The binder covers a mixed surface on a DUF1877 domain-containing protein from Streptomycetaceae. Aromatic and aliphatic side chains of the target form a hydrophobic patch under the binder's helix, while an acidic stretch beside it offers a backbone edge to the binder's first strand. All structures and outcomes here are computed, not measured in the lab.

Target sequence: MSVDFFWRRVDGTVLDELSPTELRALVPGWSDDDFGPLYAAGAVLAVERNGYLMHVALMKAVGGAGPDLRAAQLPVFGGEERTAVEGDPDCDAEFGEMAVWVLRPDEVRTASAFLDAVGVDELVGTVDAVLAGEVASLGFATPWSEAWAGDLSADLRALKDYFAQAAAAGDAMVKVEAA

Starting binder: GYRVRKRKIRWRDYKIIIIAVYDDDNNIVEARVFIFKVDENGNETEVKSFVYKKLMPMGELLYLILVLLR

Folding the sequences together gives this model.
Amino acid sequence: MSVDFFWRRVDGTVLDELSPTELRALVPGWSDDDFGPLYAAGAVLAVERNGYLMHVALMKAVGGAGPDLRAAQLPVFGGEERTAVEGDPDCDAEFGEMAVWVLRPDEVRTASAFLDAVGVDELVGTVDAVLAGEVASLGFATPWSEAWAGDLSADLRALKDYFAQAAAAGDAMVKVEAA
Amino acid sequence: GYRVRKRKIRWRDYKIIIIAVYDDDNNIVEARVFIFKVDENGNETEVKSFVYKKLMPMGELLYLILVLLR
């Protein structure tokens, strides 16, 4: 079992026009017929397994505090939560209905600028011991390895490139955490 | 100021109750988590509870809870 992360670029007006349910529906999962075409078009990014570890690496890059903390959070876990059931104290909601966040165009630009500045190509090597500790503490079946570090670095580069494209287009973003 | 929100989440045969205190930047500063296993008859048995006192976004808390339950 893994927790996978999905990003969908959208026009900023979409965030104000669509309900949380409609926003969630814009983000395809691995098995949806439109995933492949949207991914090939650069509209969707997806990361298997490594989303949390990317976040850990970005947090270590800013020391987990300070003026850059918000910008470091935006790529993976940051943004405004949009859930259909927010504010209902007795509502039973499925996880997928609760795990939707959005970034406005200015937040996408902020995140992109941070990812450009952080030096993603060197970051994983710099925090290797922290990442090894996280993998061990989370109980993954596969131990941390040089191959895994390479895969994580590739995912960080993909994240940086994806955010740069979205920022250049003036896009907003819908983000989904799926398990 | 701080805001308090209660979330009730179903995931597989678990029911997860999160009582979270948020700061003005939408980071959780404290969360109380109660996890119940729900049987085929709808009976709920608490299997775990804990408190996080860490600055984190809600999505990060959700990730950590799911990994704990996998």

At the start, the binder's helix sets Tyr63 against target Val3, Phe5, Tyr52 and Phe77, with a backbone hydrogen bond to target Glu177. Binder Leu62, Leu64, Leu66 and Val67 extend the hydrophobic contact, and Glu60 hydrogen-bonds to target His55. On the binder's first strand, Arg7 forms a salt bridge with target Glu81, Arg10 pairs its backbone with target Ala93 and Phe95, and Ile9 and Trp11 rest on Phe95. This design is the first baseline.

The variant p.Arg5His/p.Tyr63Asp ranks far worse, and the prediction cannot place it reliably on the target. Binder Arg5 has no steady contact to lose, whereas Tyr63 fills the hydrophobic patch. A short, charged aspartate there is the likelier cause, though the two mutations are not separated.

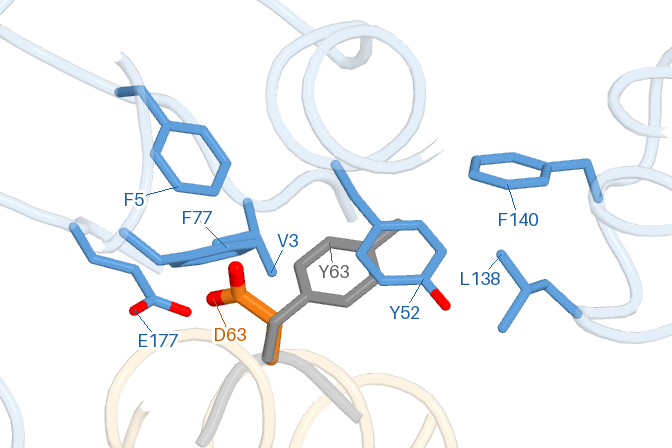
The p.Tyr63Asp mutation is laid onto the baseline pose, with the old side chain gray, the new one orange and target residues including Val3, Phe5, Tyr52 and Phe77 blue. Throughout, dashed lines are the polar contacts of just the one model drawn; a bond that most other predictions lack is treated as absent in the text.

With p.Pro57Ser/p.Tyr63Ile, the design comes out far behind in the prediction, again without a dependable pose. In the baseline, loop residue Pro57 and helix residue Tyr63 both lean on target Phe77. Isoleucine is hydrophobic but lacks the ring's reach and flat face, and serine offers less nonpolar surface than proline, so either mutation could contribute.

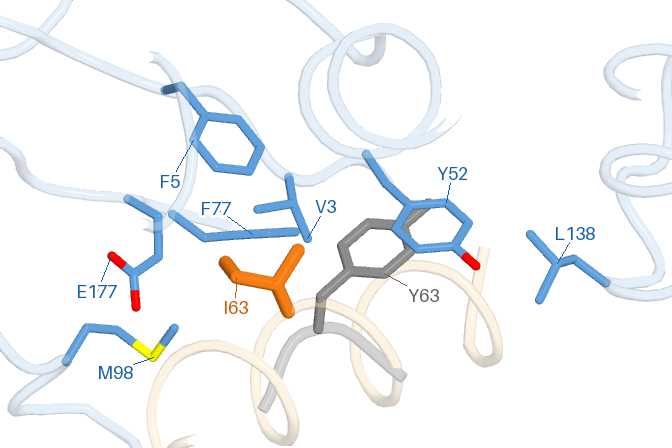
The p.Tyr63Ile mutation is shown among target Val3, Phe5, Tyr52 and Phe77.

The calculation favors p.Met58Leu/p.Arg70Gln, which becomes the baseline. Position 58 of the binder's helix only grazes target Glu81 and Trp101 with either side chain. At the binder's C-terminus, Gln70 stays against target Met1 but gives up the arginine's hydrogen bonds to the backbone of target Leu138 and Gly139. These contacts do not explain the gain, and neither mutation can be credited alone.

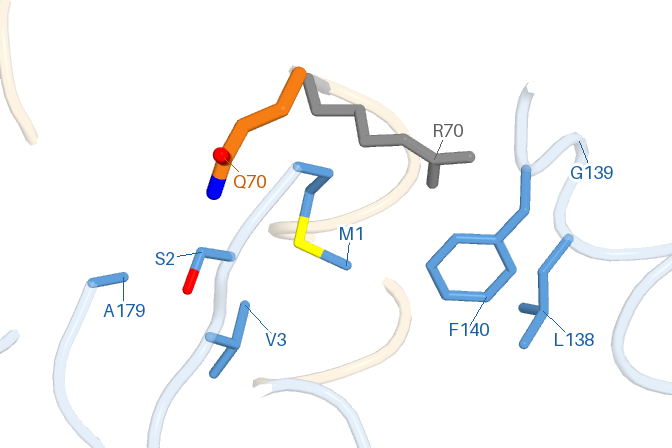
The p.Arg70Gln mutation appears beside target Met1, Leu138 and Gly139.

On its own, p.Tyr63Arg is predicted to be very harmful, leaving no trustworthy binding mode. Arginine is long, but it brings a charge to where the tyrosine ring meets target Val3, Phe5, Tyr52 and Phe77. Lost ring packing and the cost of burying that charge probably account for the result.

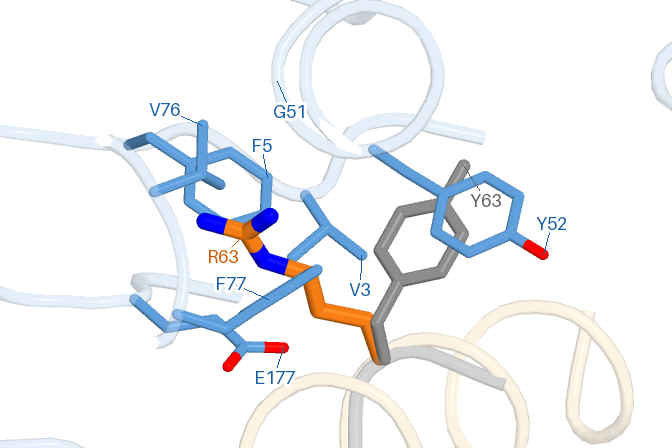
The p.Tyr63Arg mutation is overlaid on the baseline pose near target Val3, Phe5, Tyr52 and Phe77.

The loop mutation p.Pro57Leu comes out ahead in the prediction and is carried into the baseline. Proline contacts target Phe77, and leucine keeps that contact while also reaching target Gln73. Nearby, binder Glu60 now packs against its hydrogen-bond partner, target His55. The longer nonpolar side chain seems to cover this edge of the site more fully.

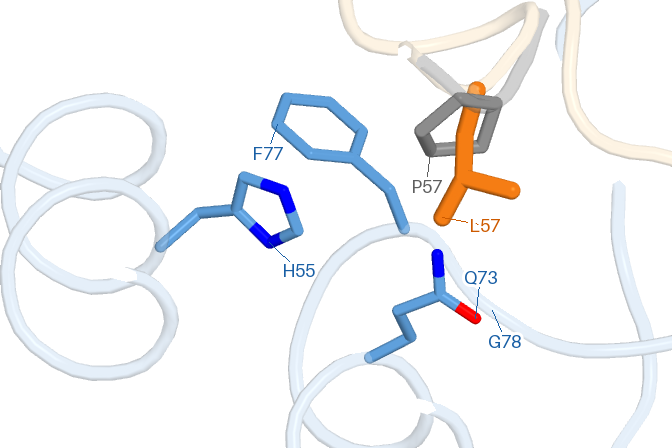
The p.Pro57Leu mutation is drawn with target His55, Gln73 and Phe77.

In the helix, p.Gly59Ser is disfavored by the calculation. The glycine lies just within reach of target Phe77, Trp101 and Glu177. Serine presses on both rings and hydrogen-bonds to the Phe77 backbone, and binder Tyr63 regains a Phe77 contact that has faded in the baseline. However, binder Tyr63 loses its backbone bond to target Glu177, and binder Arg7 and Arg10 stop packing on target Met98 and Asp92, respectively. A side chain here may nudge the whole binder out of position.

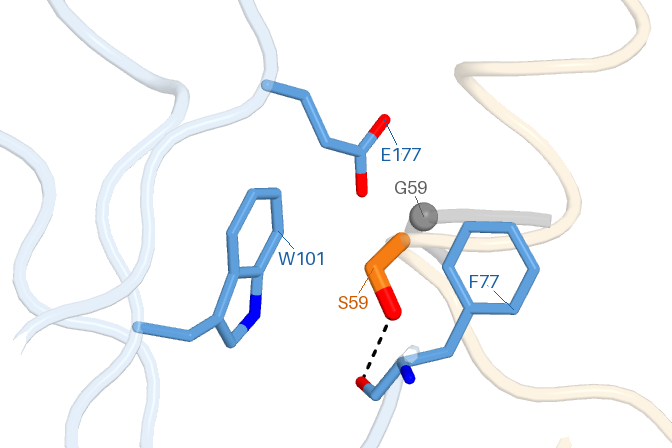
The p.Gly59Ser mutation is shown with target Phe77, Trp101 and Glu177.

At the same position, p.Gly59Ala ranks far worse than the baseline. The methyl group meets target Phe77 and Trp101, binder Lys8 picks up target Cys91, and binder Tyr63 regains Phe77, but Arg7 and Arg10 lose the same packing as with serine. This suggests that the helix sits best with no side chain here. Size alone cannot explain why alanine fares worse than serine, whose hydrogen bond may partly compensate.

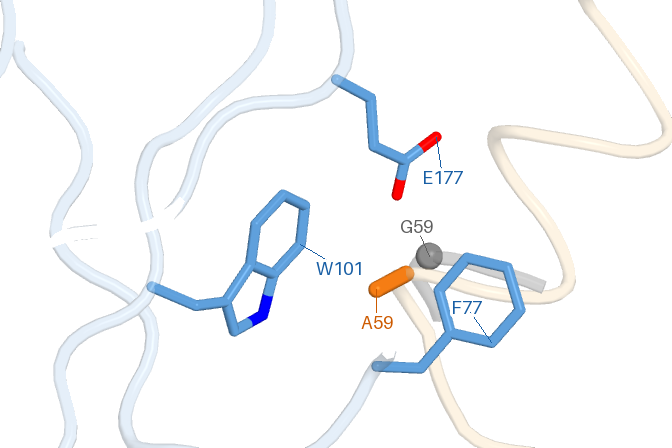
The p.Gly59Ala mutation faces target Phe77, Trp101 and Glu177.

The pair p.Ile9Tyr/p.Gly59Ser comes out behind in the prediction. Binder Ile9 lies on target Phe95 and Met98, while tyrosine keeps Phe95, trades Met98 for Ala93 and hydrogen-bonds to target Glu81. Ser59 makes its earlier contacts, and binder Arg7, Lys8 and Arg10 all lose packing. Serine alone also ranks worse, so the tyrosine offers no evident rescue, but it cannot be called harmful in itself.

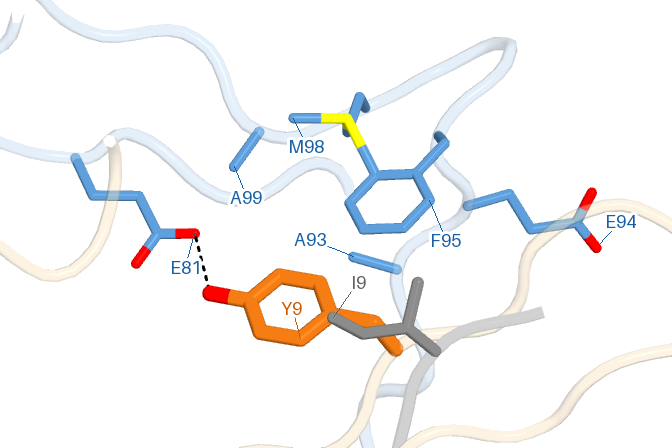
The p.Ile9Tyr mutation appears with target Glu81, Ala93, Phe95 and Met98.

The calculation strongly disfavors p.Arg5Asn/p.Glu60Leu and finds no convincing placement for it. Binder Glu60 lies against target Tyr52, His55 and Phe77, and leucine cannot reproduce its hydrogen bond to the histidine. That loss is a plausible cause, although a role for Arg5, which has no steady target contact, cannot be excluded.

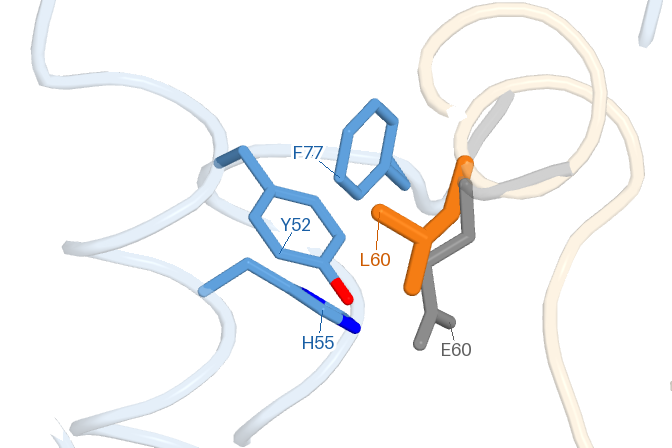
The p.Glu60Leu mutation is laid onto the baseline pose beside target Tyr52, His55 and Phe77.

The variant p.Lys6Ile/p.Leu55Lys is predicted to be harmful. Both binder positions are peripheral: residue 6 shifts from brushing target Pro89 to brushing Glu86, and residue 55 stays in faint contact with target Gly64 and Leu69. The strand pairing changes, however. Binder Lys8 leaves target Asp90 and Ala93 for Phe95, it and Arg10 form backbone bonds with target Gly96, and binder Arg7 loses target Met98. This rearrangement may be the cost, but which mutation drives it is unclear.

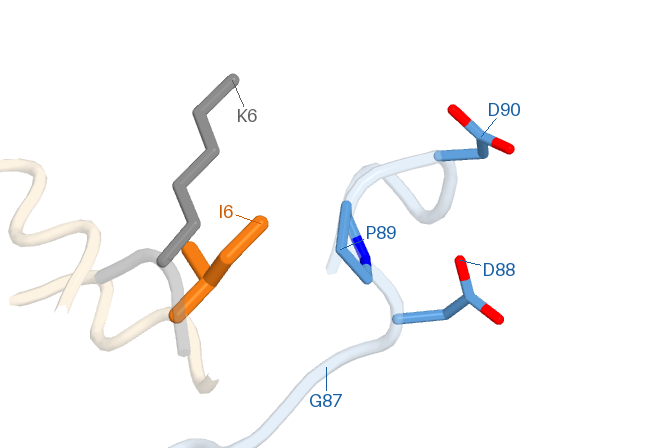
The p.Lys6Ile mutation is shown near target Gly87, Asp88, Pro89 and Asp90.

With p.Lys8Asp/p.Leu55Trp, the binder ranks far worse. Its Lys8 rests on target Asp90 and pairs with the backbone of Ala93, whereas aspartate holds no lasting contact. Binder Arg10 also loses its bond to target Ala93 and its packing on Glu94, and Arg7 leaves target Met98. New contacts from binder Trp55 to target Met59 and Leu69, and from binder Tyr63 to target Leu138, do not compensate. Repulsion between the aspartate and the target's acidic stretch is a reasonable inference, though the tryptophan may share the blame.

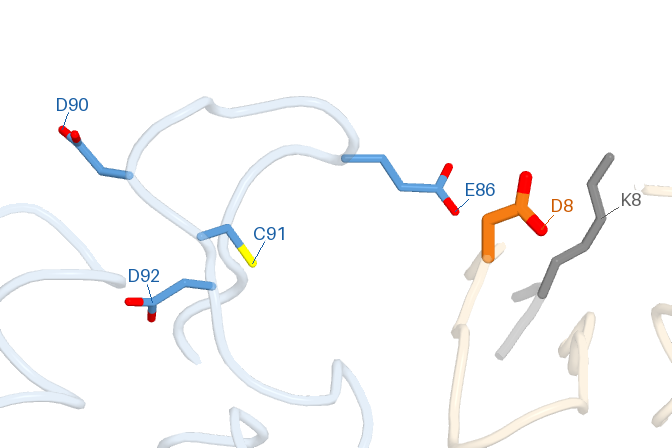
The p.Lys8Asp mutation is drawn with target Glu86, Asp90, Cys91 and Asp92.

On the same strand, p.Arg10Val is predicted to be harmless, ranking about level with the baseline, which keeps arginine. Valine forfeits the salt bridge to target Asp92 but preserves the packing on Asp92 and Glu94 and the backbone bonds to Ala93 and Phe95. The backbone pairing appears to matter more than the charge, and valine is well suited to strands.

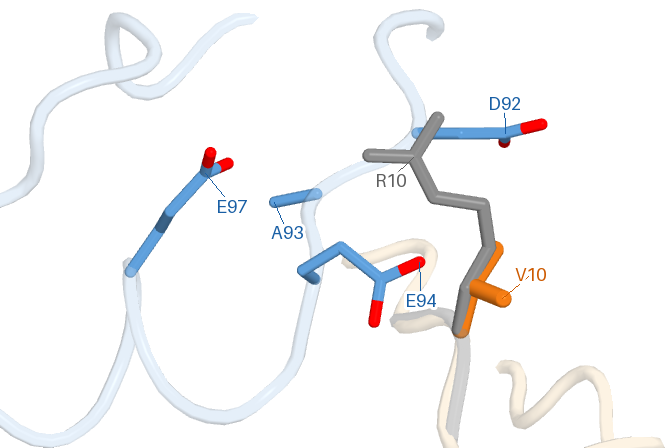
The p.Arg10Val mutation sits alongside target Asp92, Ala93 and Glu94.

The neighboring mutation p.Trp11Phe makes no real difference in the prediction and is not carried forward. In the baseline, Trp11 contacts target Phe95. Phenylalanine keeps this and adds target Met1 and Ala179, while binder Arg10 gains a salt bridge to target Glu94. Either ring seems to serve, and added contacts need not improve the ranking.

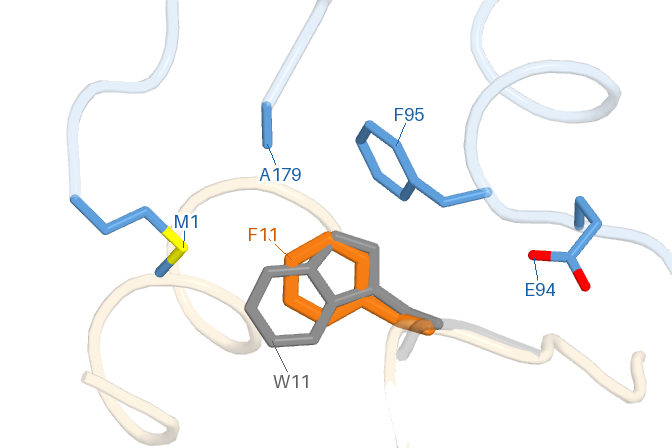
The p.Trp11Phe mutation is shown among target Met1, Phe95 and Ala179.

The variant p.Lys54Trp/p.Leu64Asp falls far behind in the prediction, and its position on the target becomes uncertain. In the baseline, loop residue Lys54 only skims target Tyr52, while helix residue Leu64 packs against that ring. Replacing this hydrophobic contact with a carboxylate is the more obvious liability, but the bulky tryptophan is not tested separately.

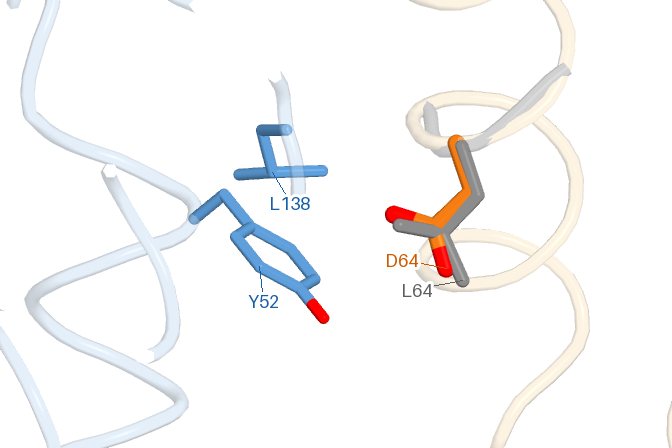
The p.Leu64Asp mutation is overlaid on the baseline pose with target Tyr52 and Leu138.

The combination p.Lys8Leu/p.Tyr63Leu is heavily disfavored by the calculation. Binder Leu63 retains the tyrosine's contacts with target Val3, Phe5 and Tyr52 and its backbone bond to Glu177. Binder Leu8, however, loses target Asp90 and the backbone bond to Ala93, and binder Glu60 and Leu62 stop packing on target His55 and Trp101, respectively. A loosened strand, a less well filled patch or both could be responsible.

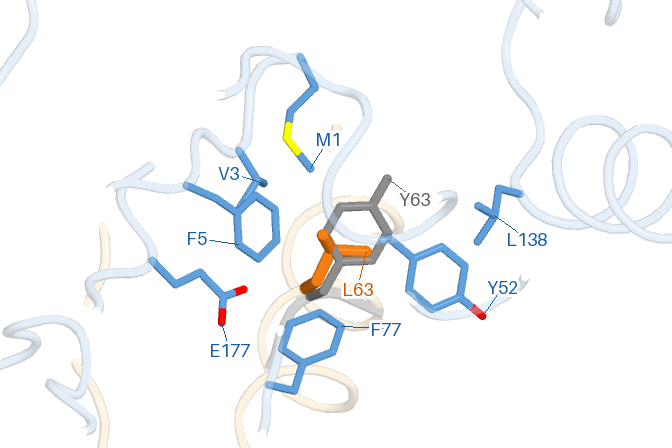
The p.Tyr63Leu mutation appears with target Val3, Phe5, Tyr52 and Glu177.

The best design overall carries p.Pro57Leu/p.Met58Leu/p.Arg70Gln. It ranks far better than the start, and its interface is predicted with confidence.

Final binder: GYRVRKRKIRWRDYKIIIIAVYDDDNNIVEARVFIFKVDENGNETEVKSFVYKKLMLLGELLYLILVLLQ

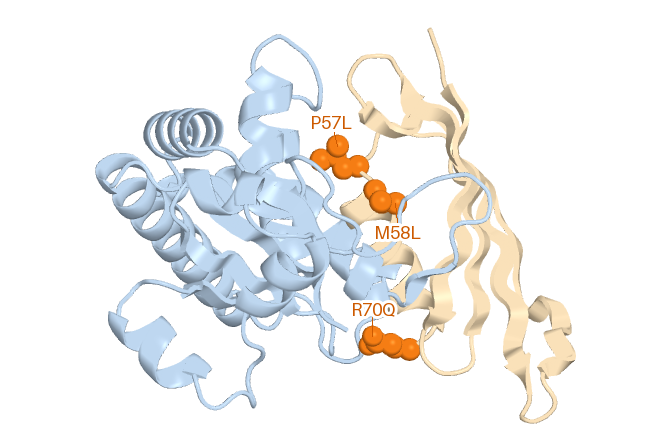
The whole final complex is shown with the target pale blue, the binder pale orange and the side chains that differ from the start as orange spheres.

Against this target, the predictions favor a hydrophobic helix face working together with a backbone-paired strand. On the binder's helix, they favor tyrosine at 63, where every variant carrying a replacement ranks far worse, although only arginine is tested alone. They also favor glycine at 59 and, on evidence from paired mutations, glutamate at 60 for target His55 and leucine at 64 for target Tyr52. Binder Leu62, Leu66 and Val67 complete this face but are untested. Leucine is preferred to proline at binder position 57, and Leu58 and Gln70 are favored as a pair.

On the binder's strand, the predictions favor keeping the backbone bonds of positions 8 and 10 to target Ala93 and Phe95, probably helped by lysine at 8 beside target Asp90. Binder position 10 accepts arginine or valine, and 11 accepts tryptophan or phenylalanine. The calculations argue against charges in the hydrophobic patch, an acidic residue facing the target's acidic stretch, and even a small side chain at binder position 59.